Mutating a minibinder against a putative MerR family regulator

The target is a putative MerR family transcriptional regulator from Actinomycetota.

Target sequence: MSDLKPCIHTLPAWTAAGIRAVVPMSELPTVFPETFDKVARLVTAAGGMVVGPAYARYFGMPTDVVDMEIGFGIAAPVESEELVVTAHPTRRAVIATHIGPYDTLAESYEKLMPWLESQDLDLDDSMFEFYDTGPEVPPADTVTRLVFPLD

Starting binder: KKKRKKRKILFRIQFFSLFAQMKQARLSYLENLQEAKSEKERQKLFRAYMAAKRRIEKKYKKAVKRYRRFQ

Structure prediction before any mutation:
Amino acid sequence: MSDLKPCIHTLPAWTAAGIRAVVPMSELPTVFPETFDKVARLVTAAGGMVVGPAYARYFGMPTDVVDMEIGFGIAAPVESEELVVTAHPTRRAVIATHIGPYDTLAESYEKLMPWLESQDLDLDDSMFEFYDTGPEVPPADTVTRLVFPLD
Amino acid sequence: KKKRKKRKILFRIQFFSLFAQMKQARLSYLENLQEAKSEKERQKLFRAYMAAKRRIEKKYKKAVKRYRRFQ
Repeated sequence: MSDLKPCIHTLPAWTAAGIRAVVPMSELPTVFPETFDKVARLVTAAGGMVVGPAYARYFGMPTDVVDMEIGFGIAAPVESEELVVTAHPTRRAVIATHIGPYDTLAESYEKLMPWLESQDLDLDDSMFEFYDTGPEVPPADTVTRLVFPLD
Repeated sequence: KKKRKKRKILFRIQFFSLFAQMKQARLSYLENLQEAKSEKERQKLFRAYMAAKRRIEKKYKKAVKRYRRFQ
């Protein structure tokens, strides 16, 4: 069903609002929902508008801890002491689209490995997971983009 | 040096796969919990979830050790 089609694509410019988190990997199941809720509240409190998608950004190589940023795309920059607001420029990236529940996302990453190995690409030290569909969508139709910006 | 960069990417992908597995373990637990009809069933589900977390953490620690030796 999910035929992962990695390709190089242009990401248009977008504005992100997120919270940086450095946590053990065992805390990921709780950090995600708690942080998404907090970001949404802070954006609204700052007069902003979440326009999506929800995202996670992973920095560097994880070890004992995972260095990440969790948040949403927003319509325009906001001012907040507690949010990291980033204006992302237009950027080329490897994009692979996963359609299906999270329990098959691990398989999509494993399918992505040989494709990435076959390419001669300089990738950024970070990558994004974009969660393009909301909870109203059945798991079989859930869309997650795996995004590796080029250096 | 190119082989080293590619091996680093492959380690990263392995870590991302494990993150997905860890997040899914809780989602599966919460979903199954909605159908539980007794305290005994709820306790069994929690133990299964904790066992899954331990298995995934063990795989993760092993992957981290392999990466450290690679460096």

Every structure here, and every verdict on whether binding rises, falls or holds, comes from computation rather than measurement.

1. Is weaker binding predicted with serine in place of the binder's Lys5, leucine in place of Ile9, tryptophan in place of Phe15 and methionine in place of Tyr49? Result: Yes, far weaker binding is predicted, and no reliable pose emerges. Lys5 normally pairs with target Asp122, while Ile9 and Phe15 make hydrophobic contacts. No single mutation can be blamed, and the starting design remains the incumbent.

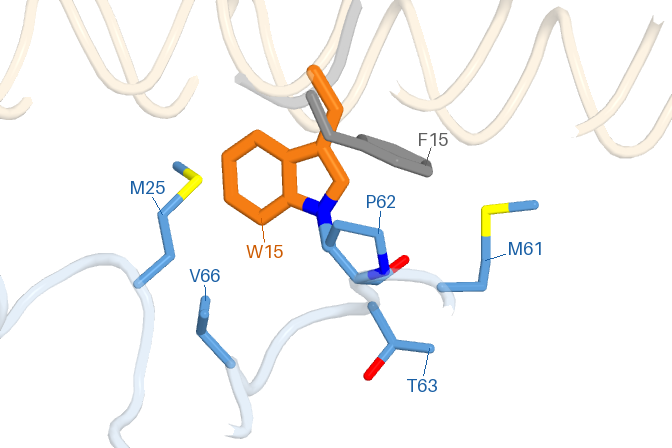
Tryptophan in place of Phe15 near target Met61 and Pro62, with the old side chain gray, the new one orange and target residues blue. In every panel, a dashed line is a polar contact in that particular model; the text goes by what most predictions agree on, which may be fewer bonds.

2. If the binder carried valine in place of Ile13, leucine in place of Lys23, methionine in place of Gln24 and histidine in place of Tyr60, would modelled binding strengthen? Result: No, it is predicted to weaken greatly. Among other losses, Leu23 cannot make lysine's salt bridge to target Glu129 or hydrogen bond to Tyr131, and Met24 drops a hydrogen bond to the target's Asp103 backbone. These missing polar links may contribute.

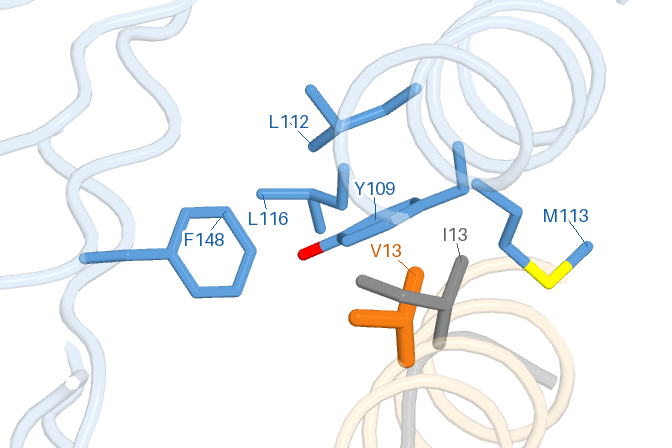
Valine in place of Ile13 near target Tyr109, Met113 and Leu116.

3. Does asparagine in place of Leu18, in the binder's first helix, weaken the modelled interaction? Result: Yes, severely in the prediction, leaving no dependable pose. Leu18 only grazes target Met25, so contacts do not explain this. Asparagine, a poor helix former, may unsettle the binder itself.

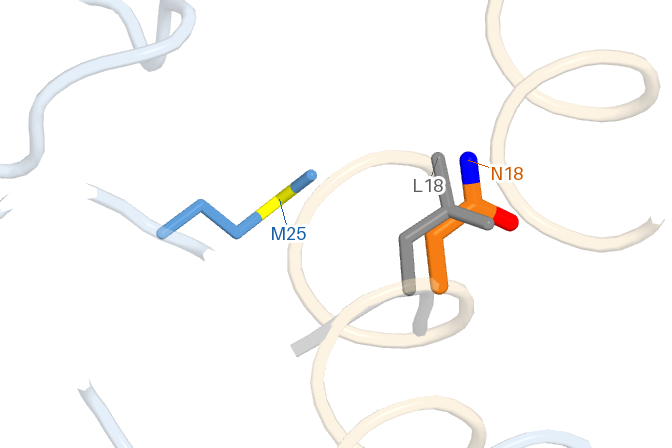
Asparagine in place of Leu18 near target Met25.

4. Is computed binding improved by histidine in place of the binder's Leu10, phenylalanine in place of Lys23, tryptophan in place of Tyr60 and isoleucine in place of Arg68? Result: No, a large regression is predicted. Phe23 and Trp60 find new packing partners, but the salt bridges from position 23 to target Glu129 and from 68 to target Asp64 vanish. Added bulk apparently fails to offset the combined losses.

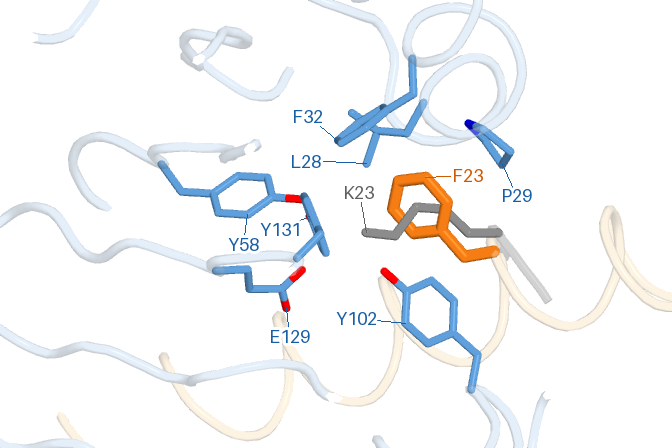
Phenylalanine in place of Lys23 near target Phe32, Tyr102 and Glu129.

5. Is poorer binding expected with tyrosine in place of the binder's Lys5, valine in place of Phe16, valine in place of Met22 and lysine in place of Arg68? Result: Yes, much poorer binding is expected, with no convincing pose. Phe16 nestles among target Tyr58, Tyr109, Met127 and Phe148. Valine probably underfills that pocket, though the other mutations cloud the cause.

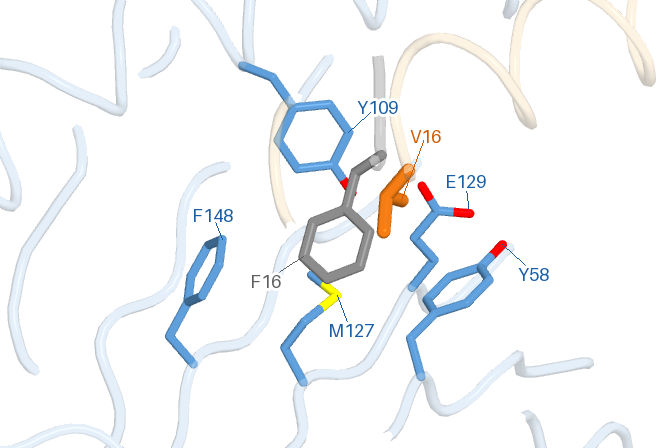
Valine in place of Phe16 near target Tyr58, Tyr109 and Phe148.

6. With glutamate in place of Lys8, would the binder be expected to hold more tightly? Result: No, predicted binding stays about the same, and the incumbent stands. Lys8 leans on Met61 in a target loop, which glutamate only brushes. Neither that contact nor the positive charge seems essential.

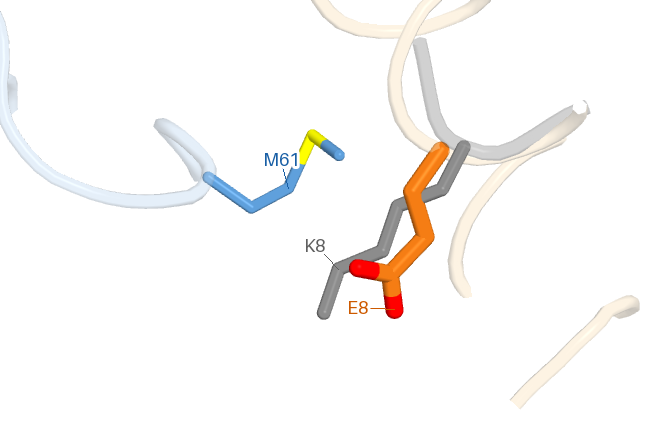
Glutamate in place of Lys8 near target Met61.

7. Does alanine in place of the binder's Phe15 loosen the predicted interaction? Result: Yes, the modelled interaction weakens. The ring covers target Met61 and Pro62, whereas alanine reaches only Pro62, suggesting that burying this greasy stretch of loop matters.

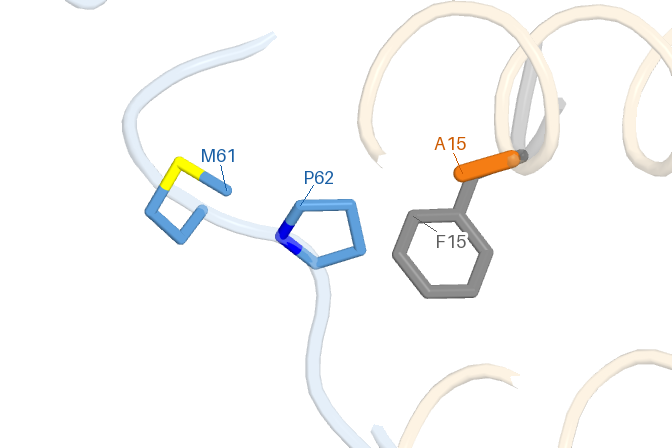
Alanine in place of Phe15 near target Met61 and Pro62.

8. Is a variant with leucine in place of Lys2, leucine in place of Phe11, valine in place of Phe16 and histidine in place of Phe19 expected to bind better? Result: No, it is predicted to bind far worse and has no reliable pose. Binder Phe19 normally packs against target Met25, Leu28, Tyr58, Pro62 and Val66. Polar histidine there, along with a smaller residue at 16, plausibly undermines the hydrophobic core.

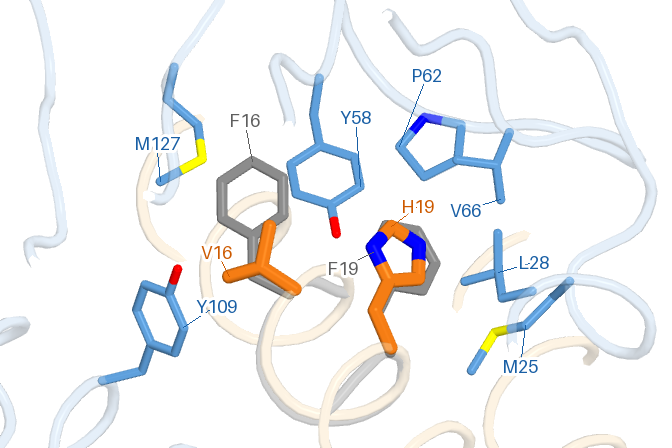
Histidine in place of Phe19 and valine in place of Phe16 near target Leu28, Tyr58 and Tyr109.

9. Is weaker binding predicted with glutamate in place of the binder's Lys8, aspartate in place of Gln14, isoleucine in place of Tyr49 and methionine in place of Tyr60? Result: Yes, far weaker binding is predicted, and the pose is uncertain. Glu8 is tolerated alone, so suspicion falls on the others. Tyr60, in the second helix, touches target Met25 and hydrogen-bonds to the Thr63 backbone, a pairing methionine is ill-equipped to copy.

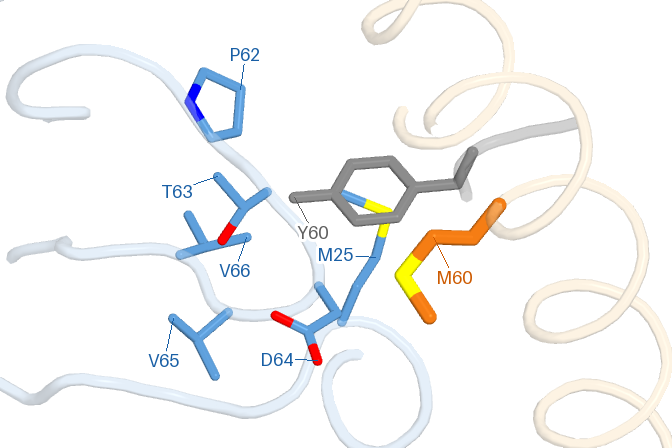
Methionine in place of Tyr60 near target Met25 and Thr63.

10. If the binder's second helix carried serine in place of Tyr67, would computed binding strengthen? Result: No, it is predicted to weaken instead. Both residues touch target Met61, so the reason is unclear, although serine presumably covers less of it.

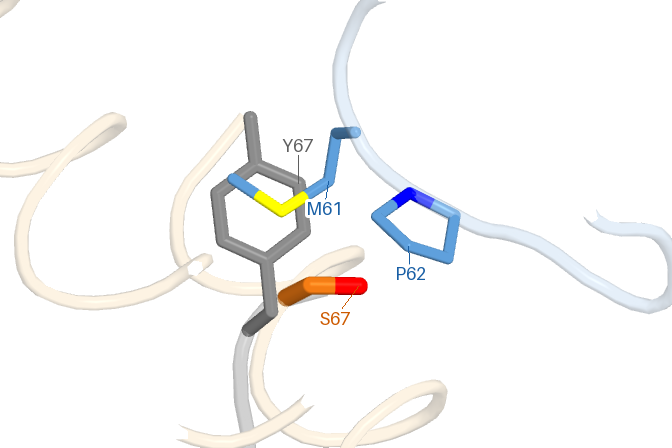
Serine in place of Tyr67 near target Met61 and Pro62.

11. Is the predicted interaction weakened by methionine in place of the binder's Leu10, serine in place of Arg12, leucine in place of Phe16 and isoleucine in place of Arg26? Result: Yes, greatly in the model, which finds no trustworthy pose. Arg12 hydrogen-bonds to the target backbone at Gly60 and Asp125, a span serine is too short for. The lost ring at 16 is another suspect.

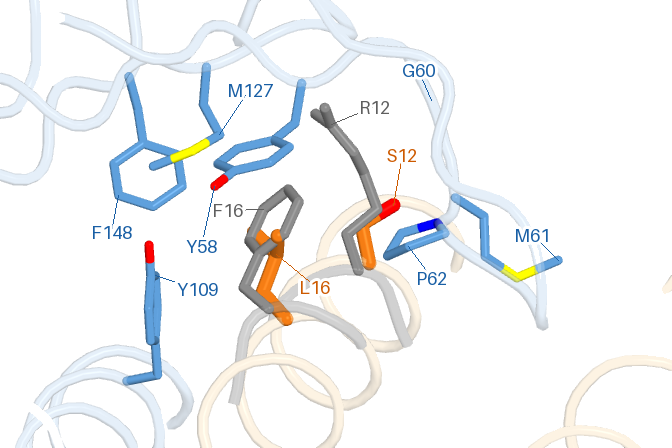
Leucine in place of Phe16 and serine in place of Arg12 near target Tyr58, Gly60 and Phe148.

12. Is a variant with tyrosine in place of Lys2, valine in place of Ile9, isoleucine in place of Leu18 and tyrosine in place of Phe19 an improvement? Result: No, a regression is predicted. Binder position 2 loses its salt bridge to target Asp120, position 9 loses target Leu116, and position 19 loses target Pro62. These may together outweigh Ile18's firmer contact with target Met25.

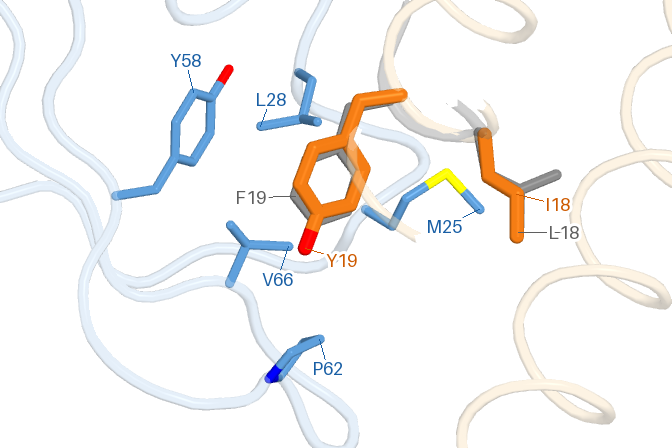
Tyrosine in place of Phe19 and isoleucine in place of Leu18 near target Met25 and Pro62.

13. Is poorer binding expected with tyrosine in place of the binder's Gln14? Result: No, comparable binding is expected, and the incumbent stays. Glutamine rests against target Met113 while tyrosine merely skims it, so this contact probably contributes little.

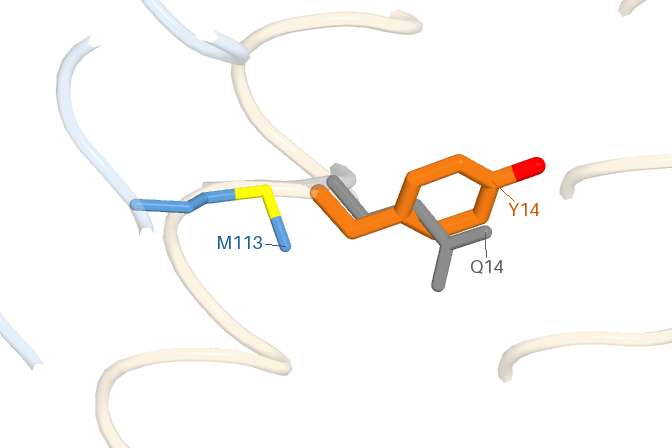
Tyrosine in place of Gln14 near target Met113.

14. If the binder carried tyrosine in place of Phe16, would modelled binding strengthen? Result: Yes, it is predicted to strengthen, and this variant becomes the incumbent. The ring keeps the same target partners, while binder Arg12 shifts a backbone hydrogen bond from target Asp125 to Ser126. The pocket apparently accepts a hydroxyl, but the contacts do not clearly explain the gain.

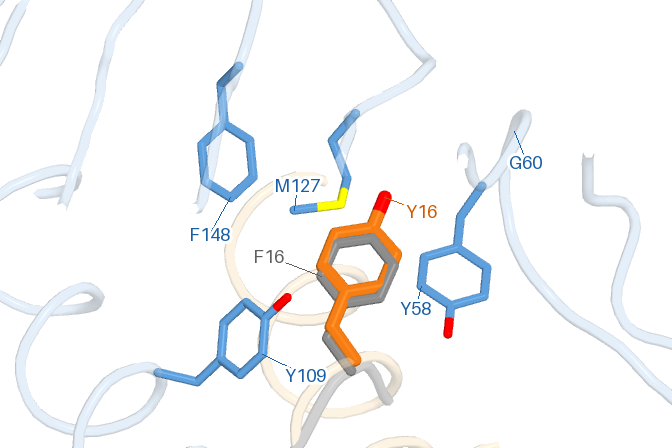
Tyrosine in place of Phe16 near target Tyr58, Tyr109, Met127 and Phe148.

15. Does glutamate in place of the binder's Leu10 weaken the predicted interaction? Result: No, the modelled interaction is essentially unaffected, and the Tyr16 incumbent stays. Like leucine, glutamate lies against target Met113 and Glu117. The like charge near Glu117 seems to cost little, perhaps because water can reach it.

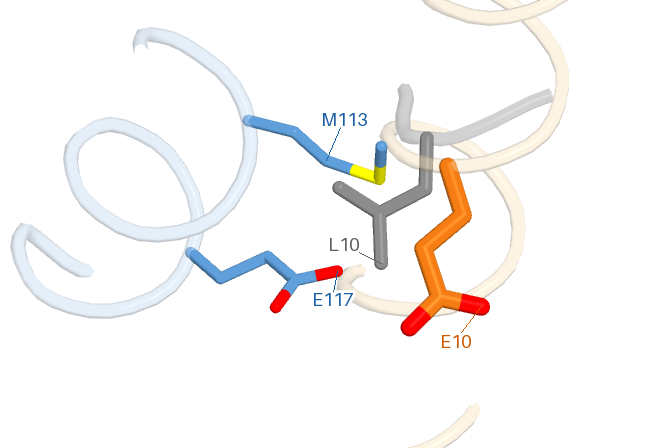
Glutamate in place of Leu10 near target Met113 and Glu117.

16. Does the incumbent improve with leucine in place of Ile9, valine in place of Ile13, lysine in place of Ser17 and arginine in place of Lys23? Result: Yes, an improvement is predicted, and all these mutations carry forward. Leu9 adds target Leu116 and Phe148 as Val13 lets go of Leu116. Lys17 gains a salt bridge to Glu110 on a target helix. Arg23 keeps target Glu129 and Tyr131, moves a hydrogen bond from Tyr58 to Tyr102, and adds packing against Leu28 and Tyr102. The credit cannot be divided among them.

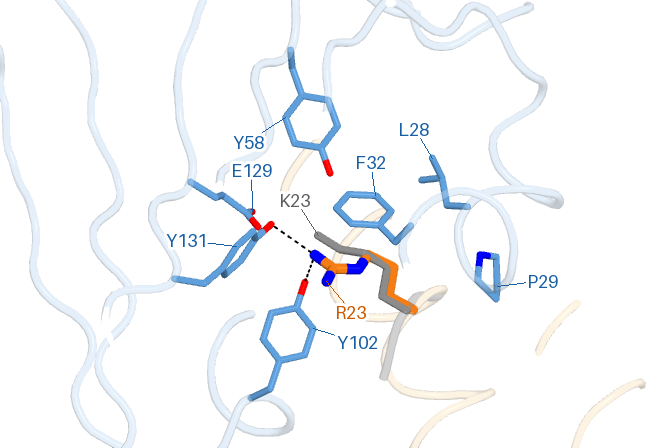
Arginine in place of Lys23 near target Tyr102, Glu129 and Tyr131.

17. Is weaker binding predicted when the incumbent takes asparagine in place of Arg12, isoleucine in place of Tyr16, leucine in place of Phe19 and serine in place of Gln21? Result: Yes, far weaker binding is predicted, with no credible pose. Losing the binder's central rings and Arg12's reach to the target backbone probably removes too much support at once.

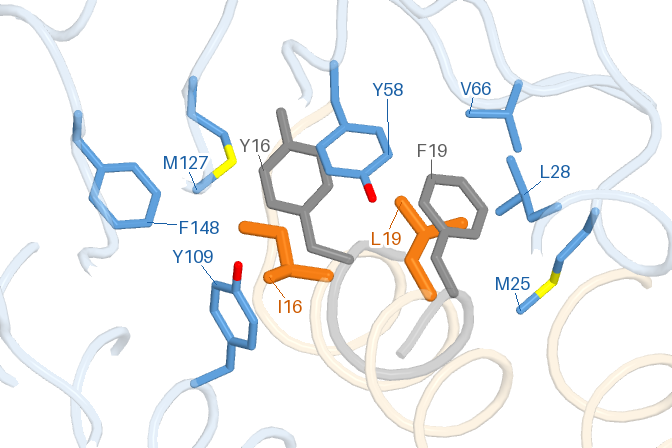
Leucine in place of Phe19 and isoleucine in place of Tyr16 near target Leu28, Tyr58 and Phe148.

The best design is variant 16, which combines Leu9, Val13, Tyr16, Lys17 and Arg23 and is predicted to bind far better than the start.

Final binder: KKKRKKRKLLFRVQFYKLFAQMRQARLSYLENLQEAKSEKERQKLFRAYMAAKRRIEKKYKKAVKRYRRFQ

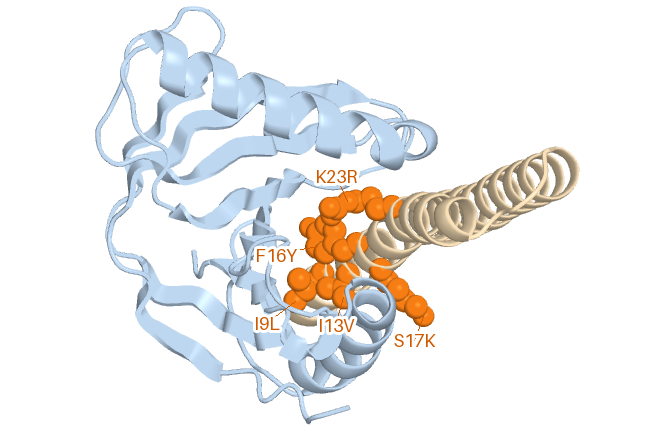
The whole final complex, with the target pale blue, the binder pale orange and side chains that differ from the start as orange spheres.

The predictions favor an aromatic core on the binder's first helix: tyrosine at 16 among target Tyr58, Tyr109, Met127 and Phe148, and phenylalanines at 15 and 19 beside the target loop around Pro62. Aliphatic residues at 9 and 13 cover the patch around target Leu116 and Phe148, and tyrosines at 60 and 67 on the second helix flank the same loop.

They also favor long, positive side chains at binder positions 12, 17 and 23, which reach the target backbone, Glu110 and Glu129 respectively, though none is tested alone. Binder positions 8, 10 and 14 tolerate the single mutations tried.

The predictions argue against shrinking the binder's Phe15 or Tyr67 and against asparagine at 18. Less certainly, since these changes always accompany others, they argue against removing the ring at 16 or 19 and the charge at 12 or 23.